Interviewer: A proline sits in a loop of our target, between a serine and a threonine, with the binder resting against it. The target is an actinomycete protein of the calcium-binding EF-hand superfamily.

Its sequence is: MQRKHRLAFSHFDRDHNGYIERTDLEGLGVRILSQFEDSPTSAKGKAVVGSFDGIWAALAQQCDKDADGRIDPAEYHRGMTEAFVERPADYEQTFRPAVKAVLDLADVDGDGALSRDEFVRIQNAFGTADDQIDEAFRRMDTDGDGRLTVEELTEAVRQFYVGTQDDAVGNWFFGAS

The starting 63-residue minibinder is: SLSPEDQENEKFVIAYLRRTLGMRVVRFYLRYKRRHPGEYKEDFYYLFPVYLRWREEQRRRNQ

How do they meet?

Designer: Every structure and outcome here is a computed prediction, untested by experiment. That proline is the target's Pro40, touched by Asp43 and Tyr46 from the binder's third helix. The binder's first two helices reach the target's helix around Arg31 and the loop that follows. Each variant is compared with the parent sequence, meaning the best design so far.

Interviewer: Say we put Arg24Phe into the binder. Gain, loss, or no real change in predicted binding?

Designer: A predicted gain. The arginine, in the second helix, touches only the target's Gln35. Phenylalanine also lies against the target's Arg31 and Ser34, and the binder's Val25 now reaches that arginine too. The ring probably covers the nonpolar parts of these side chains while removing a positive charge near Arg31. This becomes the parent sequence.

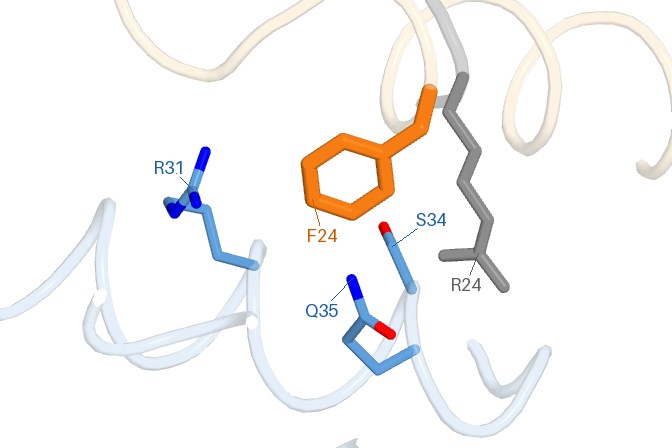
Arg24Phe beside the target's Arg31, Ser34 and Gln35, with the old side chain gray, the new one orange and target residues blue. Throughout, dashed lines are the polar contacts of just the one model drawn; some don't hold up in repeat predictions, and the text doesn't count them.

Interviewer: Where does Leu21Phe land relative to the parent sequence?

Designer: Far below it in the predictions, with no dependable placement on the target. This first-helix leucine nestles against the target's Gly27, Val30 and Arg31, and there is also a backbone hydrogen bond with that arginine. A glycine lets a partner come very close, and the ring may be too bulky there.

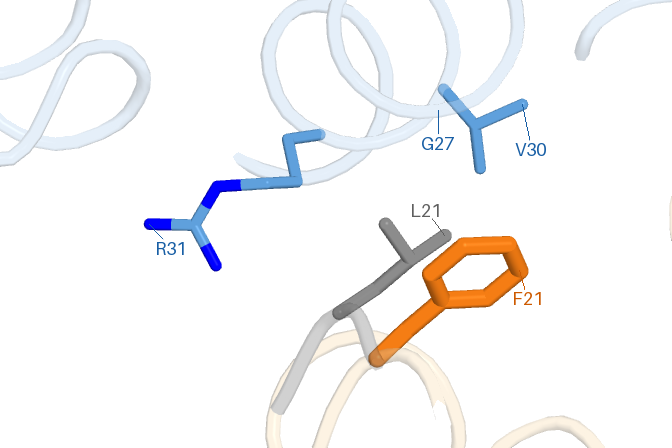
Leu21Phe, laid onto the earlier design's pose, with the target's Gly27, Val30 and Arg31.

Interviewer: Does Glu42Thr leave the target held more firmly?

Designer: No, much less firmly, by prediction, and the binding arrangement becomes uncertain. The glutamate, in the third helix, only leans on the target's Thr41, which hardly explains so large a drop. Threonine is short and branches near the backbone, so it may suit this helix poorly.

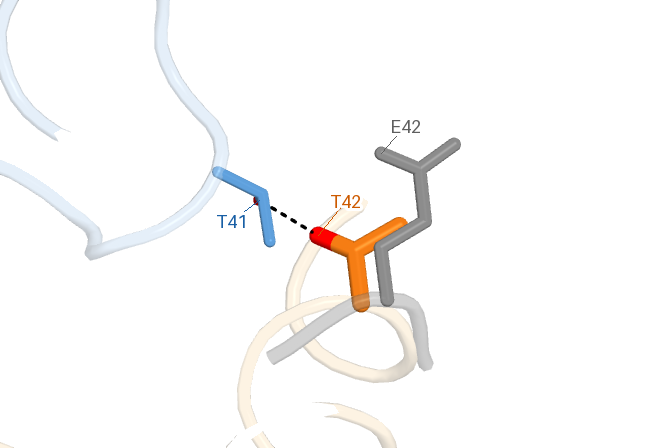
Glu42Thr beside the target's Thr41.

Interviewer: Is predicted binding diminished with Glu42Arg?

Designer: No, it is about the same, and the parent sequence stays. Arginine keeps the contact with the target's Thr41 despite the reversed charge. That suggests a long, helix-friendly side chain matters more here than its charge.

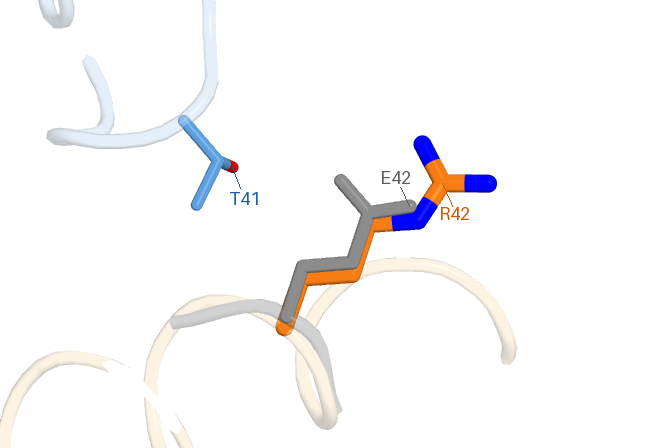
Glu42Arg beside the target's Thr41.

Interviewer: Does the Glu57Phe variant bind more tightly than the parent sequence?

Designer: No, it is predicted to bind far less tightly and has no reliable position. The third-helix glutamate lies against the target's Glu21 and Thr23, hydrogen bonding to the threonine's side chain and backbone. A large, greasy ring may fit badly in such polar surroundings.

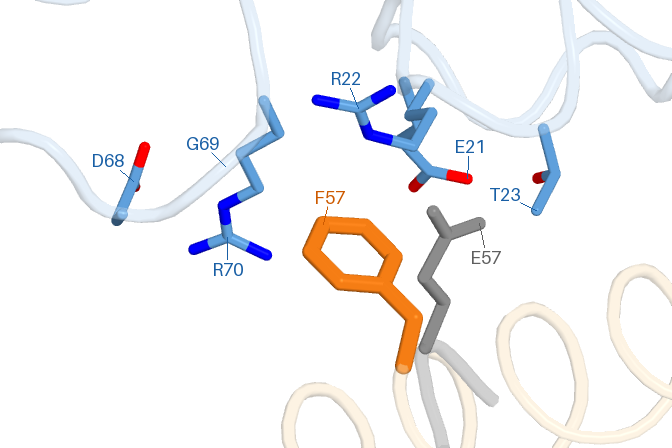
Glu57Phe with the target's Glu21, Arg22, Thr23, Asp68, Gly69 and Arg70.

Interviewer: What does Arg53Asn do to the strength of the complex?

Designer: It weakens the modelled complex sharply, leaving its geometry in doubt. The arginine, also in the third helix, forms a salt bridge with the target's Glu26 and rests against the target's Arg22 despite their like charges. Asparagine is neutral and probably too short to replace those contacts.

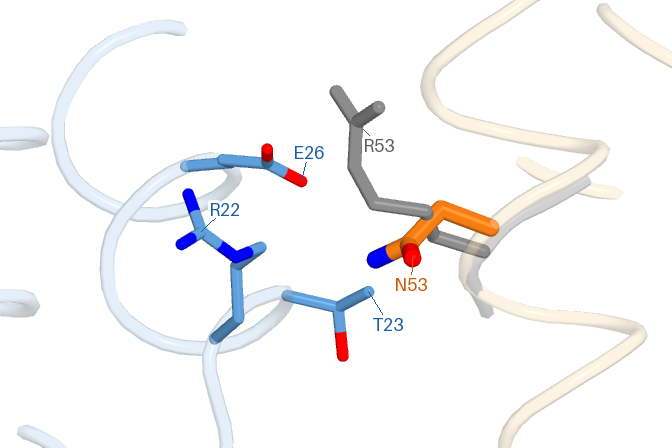
Arg53Asn with the target's Arg22, Thr23 and Glu26.

Interviewer: And Arg53Val: gain, loss, or neither?

Designer: A large predicted loss, again without a trustworthy arrangement. Valine removes any repulsion from the target's Arg22, but it cannot pair with Glu26, and that seems a poor trade.

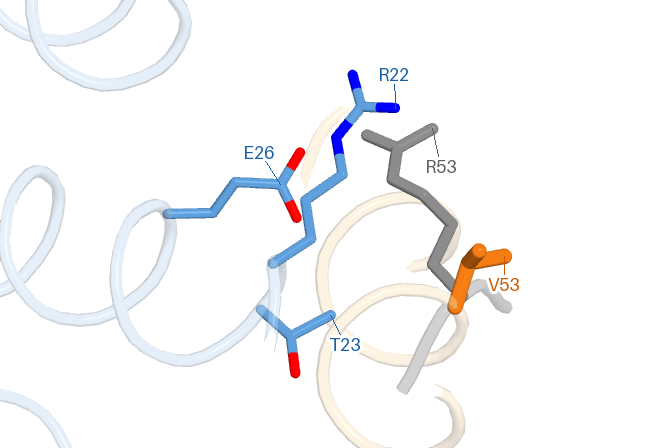
Arg53Val, laid onto the earlier design's pose, with the target's Arg22, Thr23 and Glu26.

Interviewer: Where does Tyr32Trp stand against the parent sequence?

Designer: Below it in predicted binding. Both rings reach from the second helix to the target's Ser39, so the contacts don't account for the drop. Tryptophan may sit less comfortably against that loop.

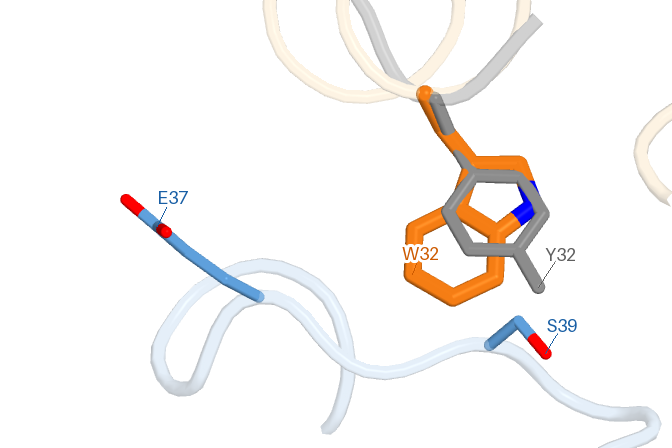
Tyr32Trp near the target's Glu37 and Ser39.

Interviewer: I'm curious whether Val50Lys gives a firmer hold.

Designer: No, the expected hold is much weaker, and the binder's placement is unresolved. The third-helix valine sits against the target's Glu26. Lysine might seem a natural partner for that acid, but it could crowd the spot or compete with the binder's Arg53, one turn away.

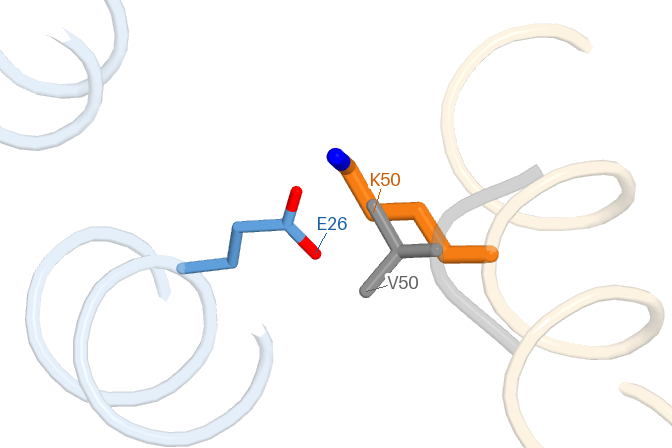
Val50Lys beside the target's Glu26.

Interviewer: Is binding diminished with Arg53Tyr?

Designer: Yes, the prediction falls steeply, and no convincing complex emerges. Tyrosine offers reach and a hydroxyl but no positive charge. Since small polar, small nonpolar and aromatic replacements all fare badly, the salt bridge to the target's Glu26 is the likely common loss.

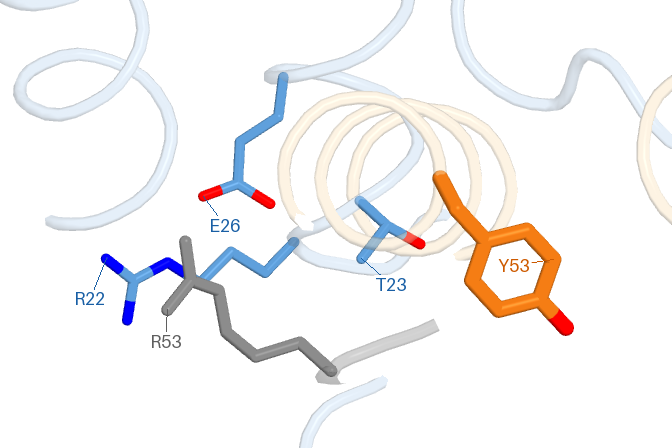
Arg53Tyr, laid onto the earlier design's pose, with the target's Arg22, Thr23 and Glu26.

Interviewer: Does the Phe28Thr variant bind more tightly?

Designer: Yes, it is predicted to bind more tightly. The second-helix phenylalanine touches the target's Ser34, Glu37 and Asp38. Threonine gives up Asp38, keeps the others and adds a hydrogen bond to the backbone of Ser34. A small hydroxyl-bearing side chain apparently suits this acidic helix end better than a ring. The parent sequence now carries Arg24Phe and Phe28Thr.

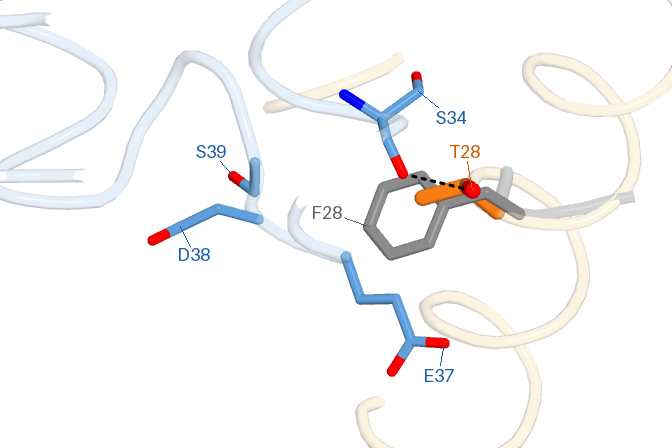
Phe28Thr with the target's Ser34, Glu37, Asp38 and Ser39.

Interviewer: What does Leu21Glu do to the complex?

Designer: It greatly weakens predicted binding, and where the binder sits becomes unclear. Glutamate could in principle pair with the target's Arg31, but it brings a charge to where leucine covers Gly27 and Val30. Taken with the phenylalanine result, this suggests that both size and nonpolar character matter.

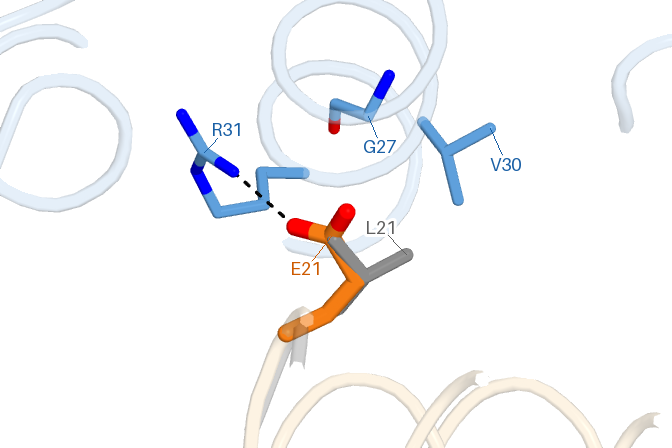
Leu21Glu with the target's Gly27, Val30 and Arg31.

Interviewer: Suppose we make Arg35Lys. Gain, loss, or no real change?

Designer: No real change is predicted, so the arginine stays. Neither side chain at this second-helix position keeps a lasting contact with the target, and the charge is preserved.

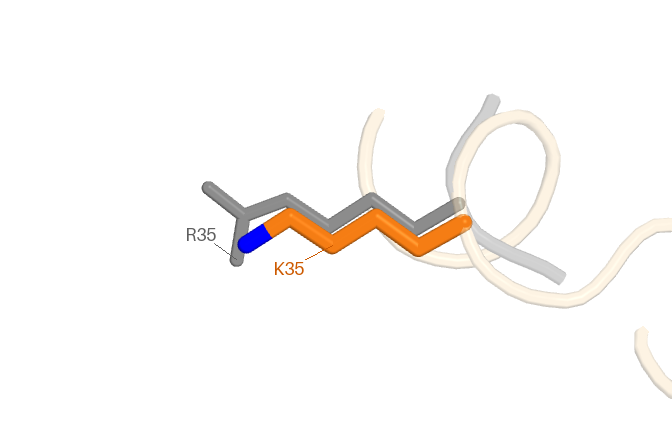
Arg35Lys, with no target residue close enough to be drawn.

Interviewer: Where does Phe48Leu land?

Designer: On par with the parent sequence in the predictions, so it isn't adopted. Neither residue at this third-helix position consistently touches the target. The binder's Tyr32 loses its contact with the target's Ser39, at no evident cost.

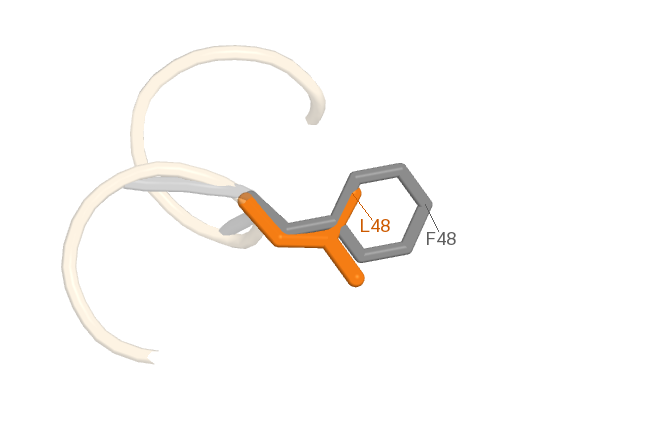
Phe48Leu, with no target residue near enough to appear.

Interviewer: Would Arg61His hold the target more firmly?

Designer: No, about as firmly in the computed complex. The arginine, late in the third helix, makes a salt bridge with the target's Glu21. Histidine instead hydrogen bonds to the target's Asn17 and Glu21 and lies against both, as well as Tyr19. The new contacts seem only to offset the lost charge pair, and the arginine stays.

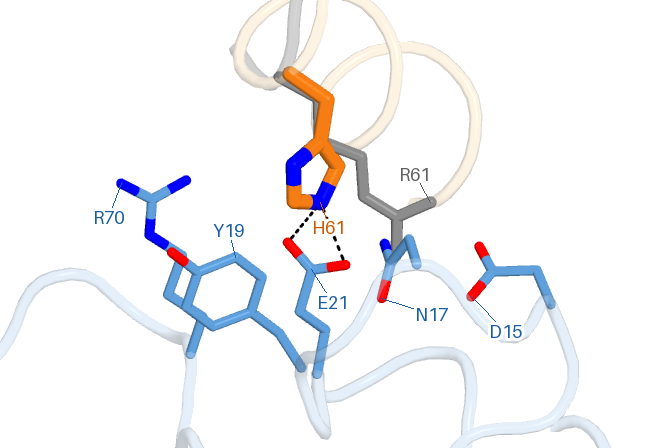
Arg61His with the target's Asp15, Asn17, Tyr19, Glu21 and Arg70.

Interviewer: Is binding diminished with Glu57Asn?

Designer: No, predicted binding is essentially level, and the parent sequence stands. Asparagine keeps only the contact with the target's Glu21, dropping the hydrogen bonds to Thr23 and the Arg22 backbone. It also removes a negative charge beside Glu21, which may compensate. So phenylalanine's trouble here more likely comes from its bulk or greasiness than from lost hydrogen bonds alone.

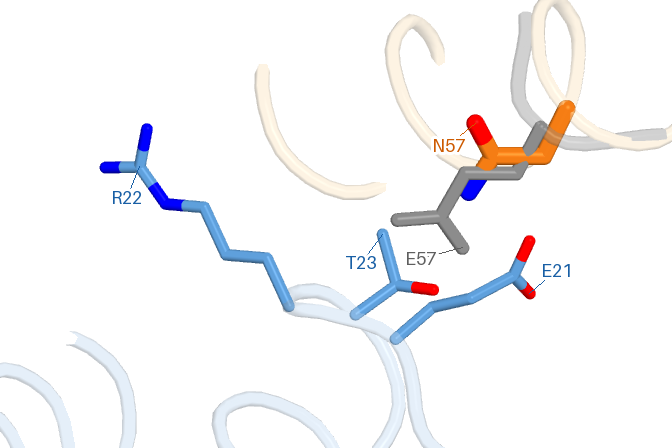
Glu57Asn with the target's Glu21, Arg22 and Thr23.

Interviewer: Does the Phe24Tyr variant bind more tightly?

Designer: No, it is expected to bind about as tightly, and phenylalanine stays. Either ring covers the target's Arg31, Ser34 and Gln35, though with tyrosine the backbone hydrogen bond between the binder's Leu21 and the target's Arg31 disappears. The ring seems to be what counts, with the hydroxyl adding no net benefit.

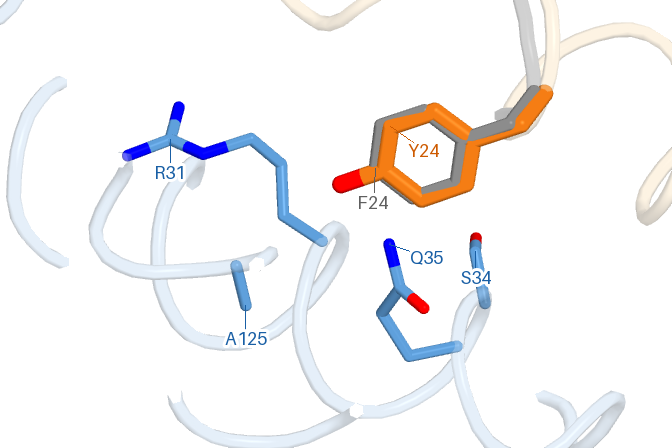
Phe24Tyr with the target's Arg31, Ser34, Gln35 and Ala125.

Interviewer: Which design comes out best overall?

Designer: The one carrying Arg24Phe and Phe28Thr. Its predicted binding is far better than the starting design's, and its interface is modelled with confidence.

Its sequence is: SLSPEDQENEKFVIAYLRRTLGMFVVRTYLRYKRRHPGEYKEDFYYLFPVYLRWREEQRRRNQ

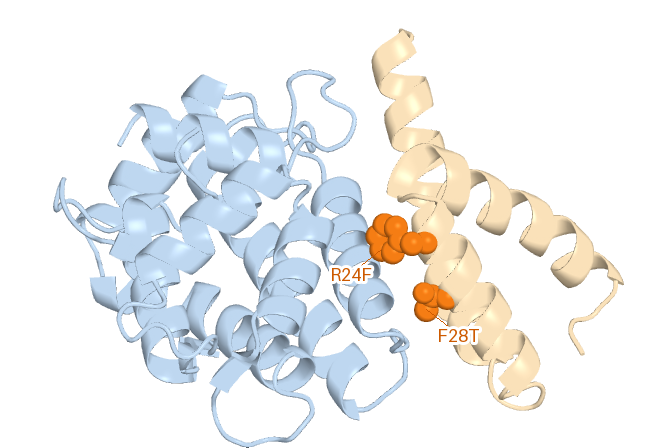
The whole final complex, with the target pale blue, the binder pale orange and the side chains that differ from the start as orange spheres.

Interviewer: What does this target want from a binder?

Designer: The predictions favor nonpolar cover for the target's helix from Gly27 to Gln35, with leucine at binder position 21 and an aromatic ring at 24, supported by Val25. At 28 they favor a small threonine that hydrogen bonds to the target's Ser34 backbone. Opposite the target's Glu26, they favor a compact valine at 50 and an arginine at 53 for the salt bridge.

The binder's Arg31 pairs with the target's Glu37, Asp43 hydrogen bonds to the target's Ser39 and Thr41, and Tyr46 and Trp54 lie against the target's Pro40 and Thr23 respectively, though no variant tests these. Binder position 42 accepts long side chains of either charge, 57 and 61 allow some polar alternatives, and 35 and 48 tolerate conservative changes.

The changes to avoid in the binder, on these predictions, are a ring or an acid at 21, tryptophan at 32, threonine at 42, lysine at 50, a neutral residue at 53 and a greasy ring at 57.